Nanobody designs against a bilaterian SKI/SNO/DAC domain-containing protein

Target sequence: MASPAALMPSAPLVQPPPIQTSNSPPPNTPQNNEVKMVEVRGAKLASFTVKDNELICLPQAFDLFLKHLVGGLHTVYTKLKRLQITPVVCNVEQVRILRGLGAIQPGVNRCKLISRRDFETLYNDCTNAR

Starting nanobody, numbered sequentially along the chain: EVQLVESGGGLVQPGRSLTLSCAASGFTVSDNPVGWYRQAPGKQRELVAAIVLDVTLYADSVKGRFTISRDNAKNSIYLQMNSLRPEDTALYYCARGGVFYRSYSDLVWGQGTQVTVSS

Predicted starting complex, target first:
Amino acid sequence: MASPAALMPSAPLVQPPPIQTSNSPPPNTPQNNEVKMVEVRGAKLASFTVKDNELICLPQAFDLFLKHLVGGLHTVYTKLKRLQITPVVCNVEQVRILRGLGAIQPGVNRCKLISRRDFETLYNDCTNAR
Amino acid sequence: EVQLVESGGGLVQPGRSLTLSCAASGFTVSDNPVGWYRQAPGKQRELVAAIVLDVTLYADSVKGRFTISRDNAKNSIYLQMNSLRPEDTALYYCARGGVFYRSYSDLVWGQGTQVTVSS
């Protein structure tokens, strides 16, 4: 019946603003380089967990879900900019892992990751009429 | 000539263990993505486990029960299968190639080794 007091301020009244890191790759650590297979919209994709965020392979998601809606990854990056979504740049080892798994094309040296939530926002933008 | 030869399959009771082996020739297992796949009757081929750049990937259905490994000196990969269940019954294949290639024809396959789990 009585709910406990749910409000416990545990920090000073002034909190630092969130750090806005635009495109620094994650550190090359075993934790960040642990790859998983996750299911998104009925298909399996590669993902990494970075700072507790599940990040999926953006070129793979493009090939599976967006390619028939937009003409190329350039358009995807333009849309992400307008949506104020900053994808995460893979570190070198993450790129090598994705390439070895076949998640990205041979010869690709750069790859970006996107959270599941941000991917759904992008997907909805791609499916809406202009 | 690239070859993969699986061995170690058999008939086992549920709860028991098996080790599958795969001898590779024509390429180096340490330099290539390698993995184990399986196909049960009437089902599509599915990934069981893979190694890419010393990083392993497992299907959810086998996580915690199966372990992929390789021995670079013997140019071989292995699948340790513990706590076997009837639903693990399948033809098990060793393969070279990435997990997300577009078709199975992009993988180089072995002939497979049968694992049957039944009482």

Every structure and outcome here reflects a computed view of the interface, not a laboratory measurement.

Design 1. Leu57Ile changed a CDR2 residue that lay against target Val35, Lys36 and Met37. The variant's predicted affinity for the target decreased, so the starting nanobody remained the template, the best design so far and the basis for the next edit. Isoleucine reached the same three residues, and the contacts did not explain the loss.

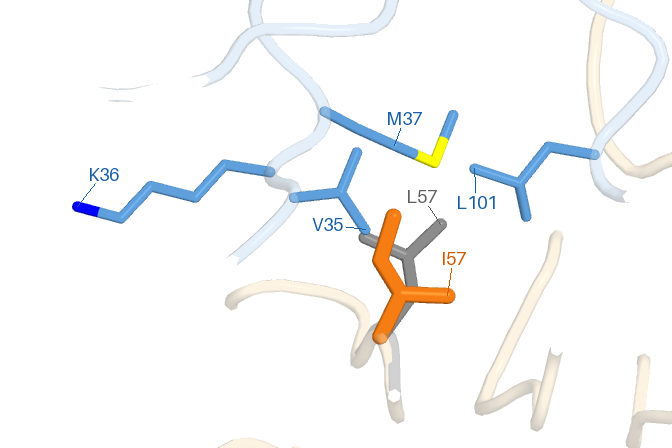
Leu57Ile beside target Val35, Lys36, Met37 and Leu101, with the old side chain gray, the new one orange and the target's residues blue. Throughout, dashed lines are the polar contacts of just the one model drawn; the discussion ignores those that don't recur across predictions.

Design 2. Val52Leu/Val55Met/Phe100Leu altered two loops. In CDR2, Val52 had touched target Gly100 and Leu101, and Val55 target Ile97. In CDR3, Phe100 had sat among target Met37, Lys44, Leu45, Ala46, Gln60, Leu101, Gly102 and Ala103, with a backbone hydrogen bond to Leu101. This form of the binder was predicted to grip the target far less tightly and was dropped. It could not be placed reliably on the target, and no single edit could be blamed.

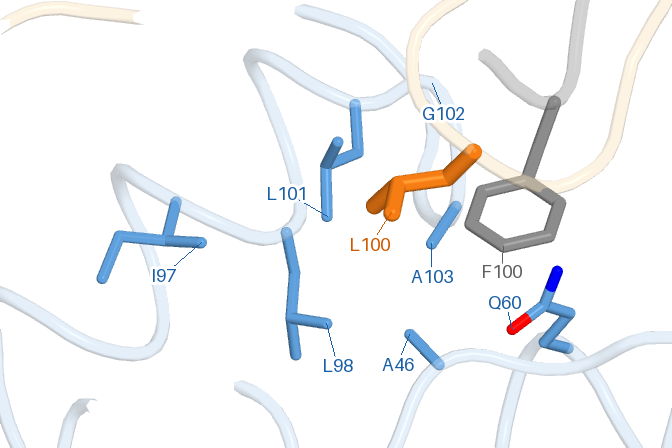
Phe100Leu, with the variant laid onto the earlier design's pose, near target Ala46, Gln60, Ile97 and Leu101.

Design 3. Tyr101Ser shortened a CDR3 side chain that had rested on target Gly102. Binding was expected to be stronger than the template's, and this design became the template. Serine only grazed target Leu101 and Gly102, so added contact did not account for the gain. The tyrosine ring was apparently dispensable.

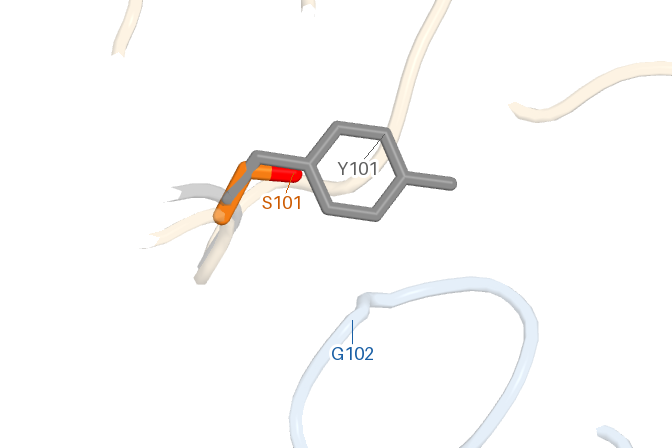
Tyr101Ser next to target Gly102.

Design 4. Val55Ile/Leu57Ile/Ser101Tyr changed the valine on target Ile97, the leucine on target Val35, Lys36 and Met37, and the serine skimming target Leu101 and Gly102. With these edits, the binder was expected to bind much less tightly, and the template stood. Ile55 still met target Ile97, but Ile57 kept only Met37, Tyr101 found no lasting partner, and binder Pro33 in CDR1 left target Gly100. The thinner packing may explain the drop, to which Leu57Ile, unfavorable alone in design 1, could have contributed.

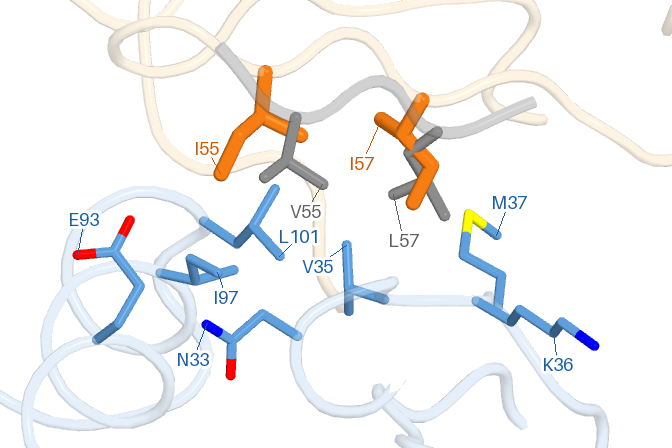
Leu57Ile and Val55Ile with target residues including Val35, Lys36, Met37 and Ile97.

Design 5. Phe100Tyr added a hydroxyl to the ring lodged between the target's Lys44–Ala46 strand and its Leu101–Ala103 segment. The variant's computed affinity decreased, and phenylalanine was kept. Tyrosine made hydrogen bonds to the backbone of target Leu45 and Ala46 but lost Met37. Burying a hydroxyl means stripping it of water, and the new bonds may not have repaid that cost.

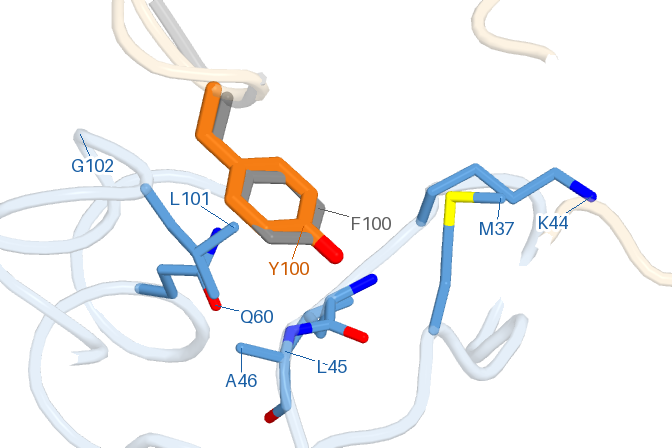
Phe100Tyr among target Met37, Lys44, Leu45, Ala46, Gln60, Leu101 and Gly102.

Design 6. Leu57Tyr put an aromatic ring where leucine had covered target Val35, Lys36 and Met37. This form was modelled as gripping the target far less tightly and was set aside. No dependable bound arrangement emerged, so there were no contacts to interpret. One possibility is that the long, rigid ring did not fit against this stretch of the target.

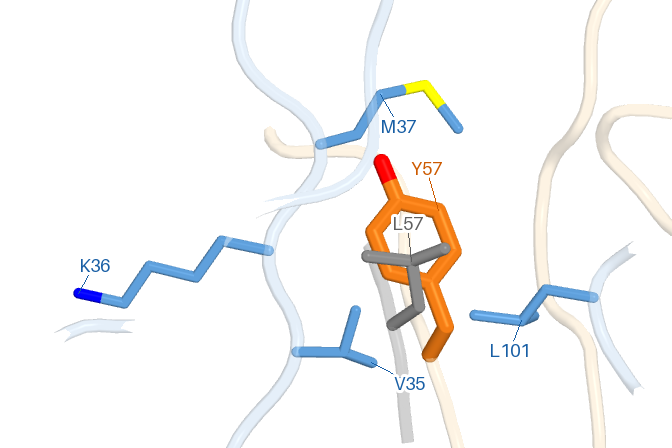
Leu57Tyr with target Val35, Lys36, Met37 and Leu101.

Design 7. Val99Pro replaced a CDR3 residue that both leaned on target Leu101 and shared a backbone hydrogen bond with it. For this variant, predicted binding was stronger than the template's, and the edit was carried forward. Proline, which has no amide hydrogen, kept the packing without the hydrogen bond. Its ring restricts the backbone and may have held the loop in a shape that presented binder Phe100 well.

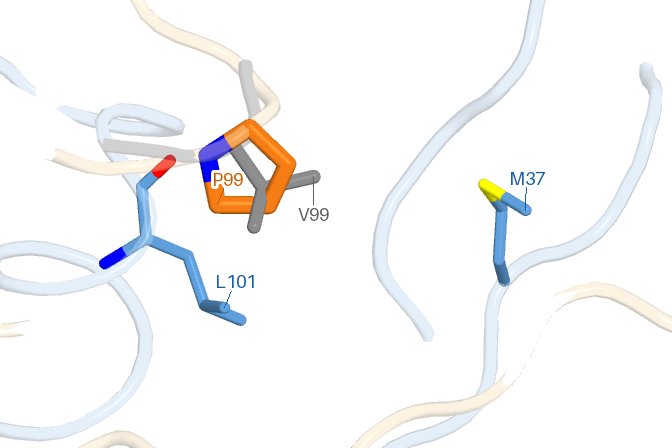
Val99Pro near target Met37 and Leu101.

Design 8. Gly98Pro changed the preceding CDR3 residue, which had only brushed target Gly100, Leu101 and Gly102. With Gly98Pro, the binder was expected to bind about as tightly, and the template was unchanged. Proline settled against target Leu101 and Gly102, while binder Pro33 lost target Gly100 and binder Val52 lost a contact it had by then made with target Ile97. The gains and losses plausibly cancelled.

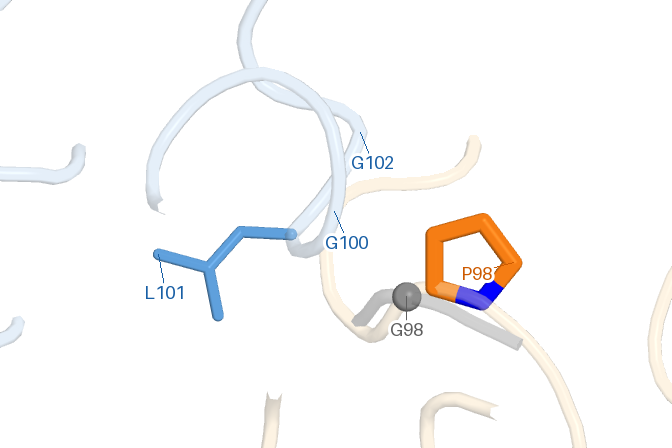
Gly98Pro alongside target Gly100, Leu101 and Gly102.

Design 9. Phe100Val put a small, branched side chain in place of the ring that spanned target Met37, the Lys44–Ala46 strand and the Leu101–Ala103 segment. The variant's predicted affinity fell sharply, and it was discarded. Valine no longer reached that strand, and the backbone hydrogen bond to target Leu101 disappeared. Binder framework residue Leu47 also lost target Met37, and binder Val52 lost target Ile97, suggesting that an underfilled pocket loosened the wider interface.

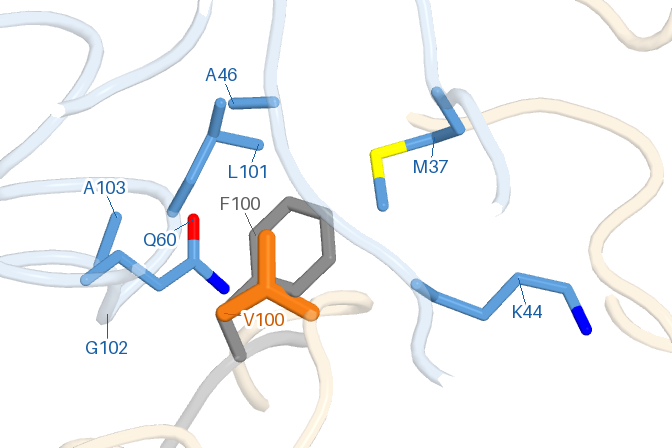
Phe100Val with target residues including Met37, Lys44, Ala46 and Leu101.

Design 10. Leu53Arg/Pro99Leu/Arg102Gly changed a CDR2 leucine lying on target Arg96 and Ile97, the proline on target Leu101, and a CDR3 arginine in faint contact with target Asp63 and Gln105. This form was predicted to grip far less tightly and was not kept. The binder shifted: Arg53 had no stable partner, Leu99 stayed on target Leu101, and Gly102 just reached target Leu64. Binder Asp54 and Lys63 gained salt bridges to target Arg96 and Glu34, respectively, but packing by binder Pro33, Val52 and Leu57 was reduced. The new charge pairs seemingly could not make up for the disturbed fit.

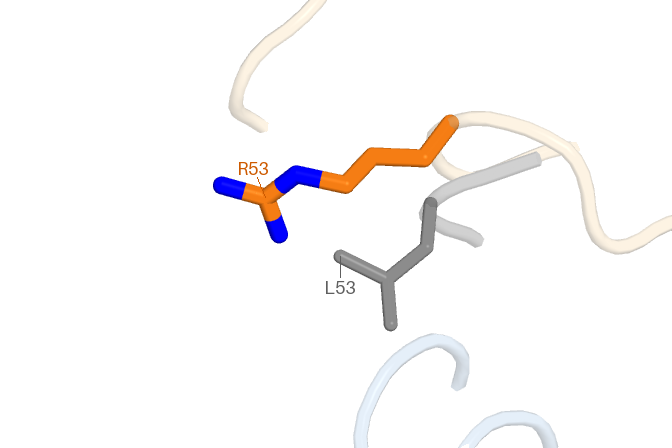
Leu53Arg, with the old binder laid onto the new pose and no target residue close enough to be drawn.

Design 11. Pro99Leu, now alone, replaced the proline resting on target Leu101. Binding was expected to be much weaker than the template's, so proline stayed. Leucine touched the same residue and even restored the backbone hydrogen bond, leaving the loss unexplained by contacts. Since proline outperformed both valine and leucine, loop shape probably mattered more here than that bond.

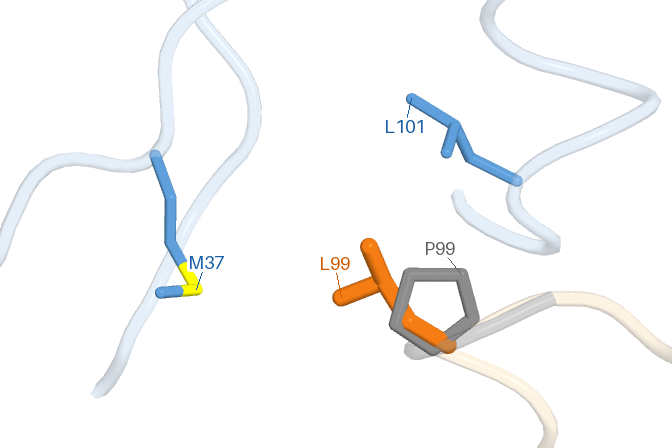
Pro99Leu near target Met37 and Leu101.

Design 12. Phe100Leu swapped the ring between the target's Lys44–Ala46 strand and Leu101–Ala103 segment for an aliphatic side chain. With this edit, the binder was expected to bind less tightly, and the template was retained. Leucine preserved the backbone hydrogen bond but gave up target Leu45, Gln60 and Gly102. Binder Val52 and Leu57 also lost target Ile97 and Met37, respectively. Leucine cost less than valine had, consistent with its filling more of the space that the ring occupied.

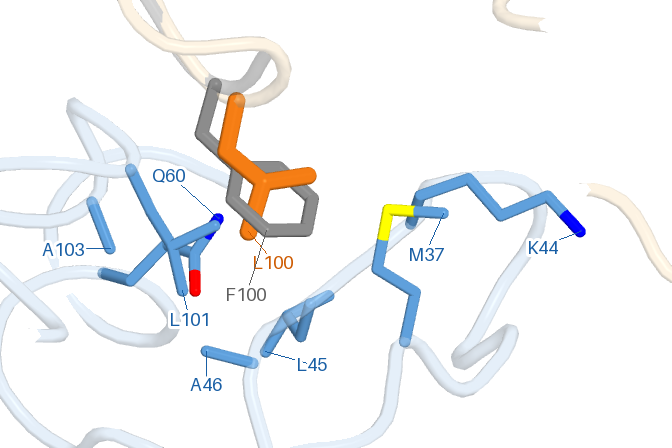
Phe100Leu among target Met37, Lys44, Leu45, Ala46, Gln60, Leu101 and Ala103.

Design 13. Leu53Arg/Leu57Ile/Ser103Gly changed the leucine on target Arg96 and Ile97, the leucine on target Val35, Lys36 and Met37, and a CDR3 serine with no persistent contact. The variant's predicted affinity was roughly maintained, and it did not replace the template. Arg53 kept leucine's partners and formed a salt bridge with target Glu93, but also sat near the positive charge of target Arg96. Ile57 kept the same neighbors, and Gly103 remained unengaged. Attraction and repulsion may have offset each other, though the edits' separate effects were unresolved.

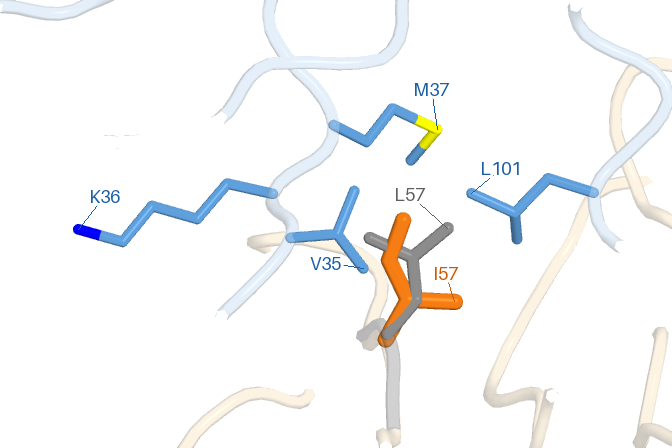
Leu57Ile beside target Val35, Lys36, Met37 and Leu101.

Design 14. Val52Trp/Leu57Ile/Gly98Pro changed the valine on target Ile97, Gly100 and Leu101, the leucine on target Val35 through Met37, and the glycine lightly touching target Gly100 through Gly102. This form was predicted to grip the target more tightly and became the template. Trp52 kept valine's contacts and added hydrogen bonds to the backbone of target Arg96 and Ile97. Pro98 lay against target Leu101 and Gly102, while Ile57 lost target Met37 and binder Phe100 lost target Gln60. Tryptophan offers both a broad nonpolar face and a hydrogen bond donor, making it a plausible source of the gain, but it was never tried alone.

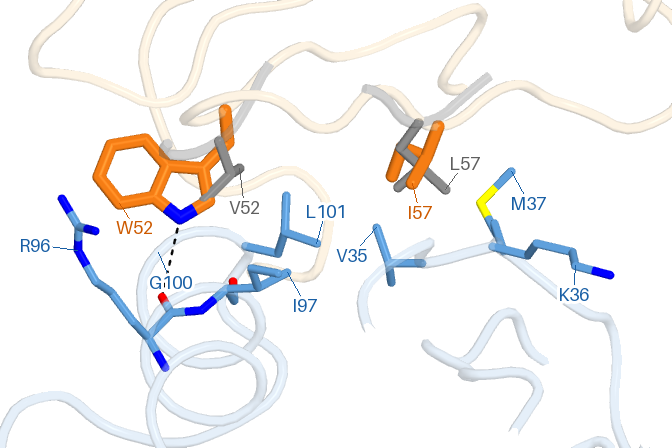
Val52Trp and Leu57Ile with target Val35, Lys36, Met37, Arg96, Ile97, Gly100 and Leu101.

Design 15. Ser101Tyr restored the original tyrosine where serine had only a glancing contact with target Leu101. Binding was expected to be on par with the template's, and serine was retained. Tyrosine made no consistent contact, and binder Pro98 lost target Gly102. Serine's earlier advantage thus seemed to depend on its surroundings, which now included two prolines in the loop.

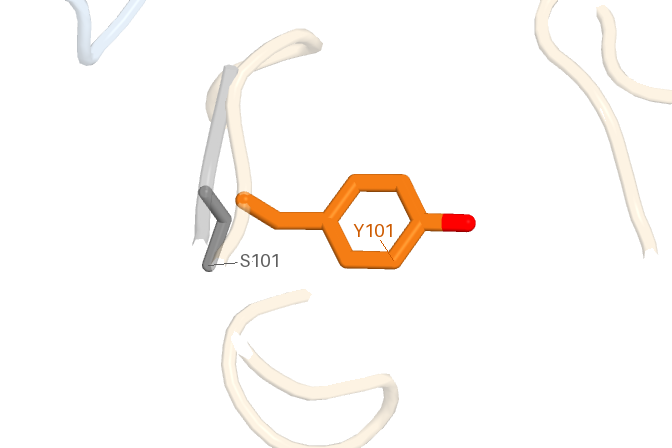
Ser101Tyr, with no target residue close enough to be drawn.

Design 16. Phe100Tyr was made again, this time where the ring touched target Met37, Lys44 through Ala46, and Leu101 through Ala103. With Phe100Tyr, the binder was expected to bind far less tightly, and the edit was rejected. Tyrosine kept those contacts and the backbone bond to target Leu101, but formed none of the extra hydrogen bonds seen in design 5. Binder Pro33 lost target Gly100, and binder Trp52 lost its bond to target Arg96. An unpaired hydroxyl in the pocket may explain the heavier penalty.

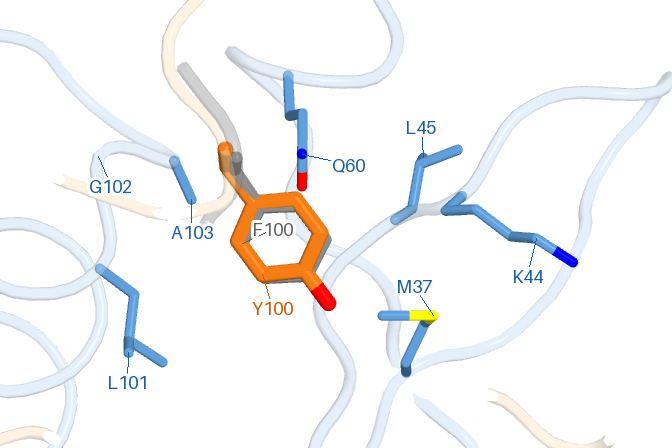
Phe100Tyr among target Met37, Lys44, Leu45, Gln60, Leu101, Gly102 and Ala103.

The best overall was design 14, which carried Val52Trp/Leu57Ile/Gly98Pro/Val99Pro/Tyr101Ser relative to the starting nanobody and was predicted to bind far more strongly. Its interface was modelled with confidence and included a salt bridge between binder Arg102 and target Asp63.

Final sequence: EVQLVESGGGLVQPGRSLTLSCAASGFTVSDNPVGWYRQAPGKQRELVAAIWLDVTIYADSVKGRFTISRDNAKNSIYLQMNSLRPEDTALYYCARGPPFSRSYSDLVWGQGTQVTVSS

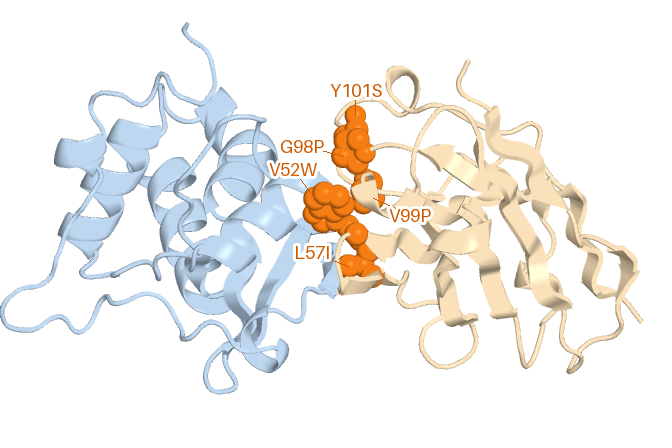
The whole final complex, with the target pale blue, the binder pale orange and the side chains that differ from the start as orange spheres.

The predictions favored a largely nonpolar interface built around target Leu101, with binder Phe100 filling the space between that residue and the target's Lys44–Ala46 strand. Elsewhere in CDR3, they preferred proline at 99, tolerated it at 98, and needed nothing larger than serine at 101. In CDR2, they favored Trp52 against the target's Arg96–Leu101 helix, at least together with Ile57 and Pro98, while aliphatic side chains at 53, 55 and 57 covered target Ile97, Val35 and their neighbors. They argued against smaller side chains or an added hydroxyl at binder position 100, leucine at 99, tyrosine at 57, and Leu57Ile on its own. Extra hydrogen bonds or salt bridges did not by themselves improve predicted binding, which appeared to depend more on close packing and a suitably shaped CDR3.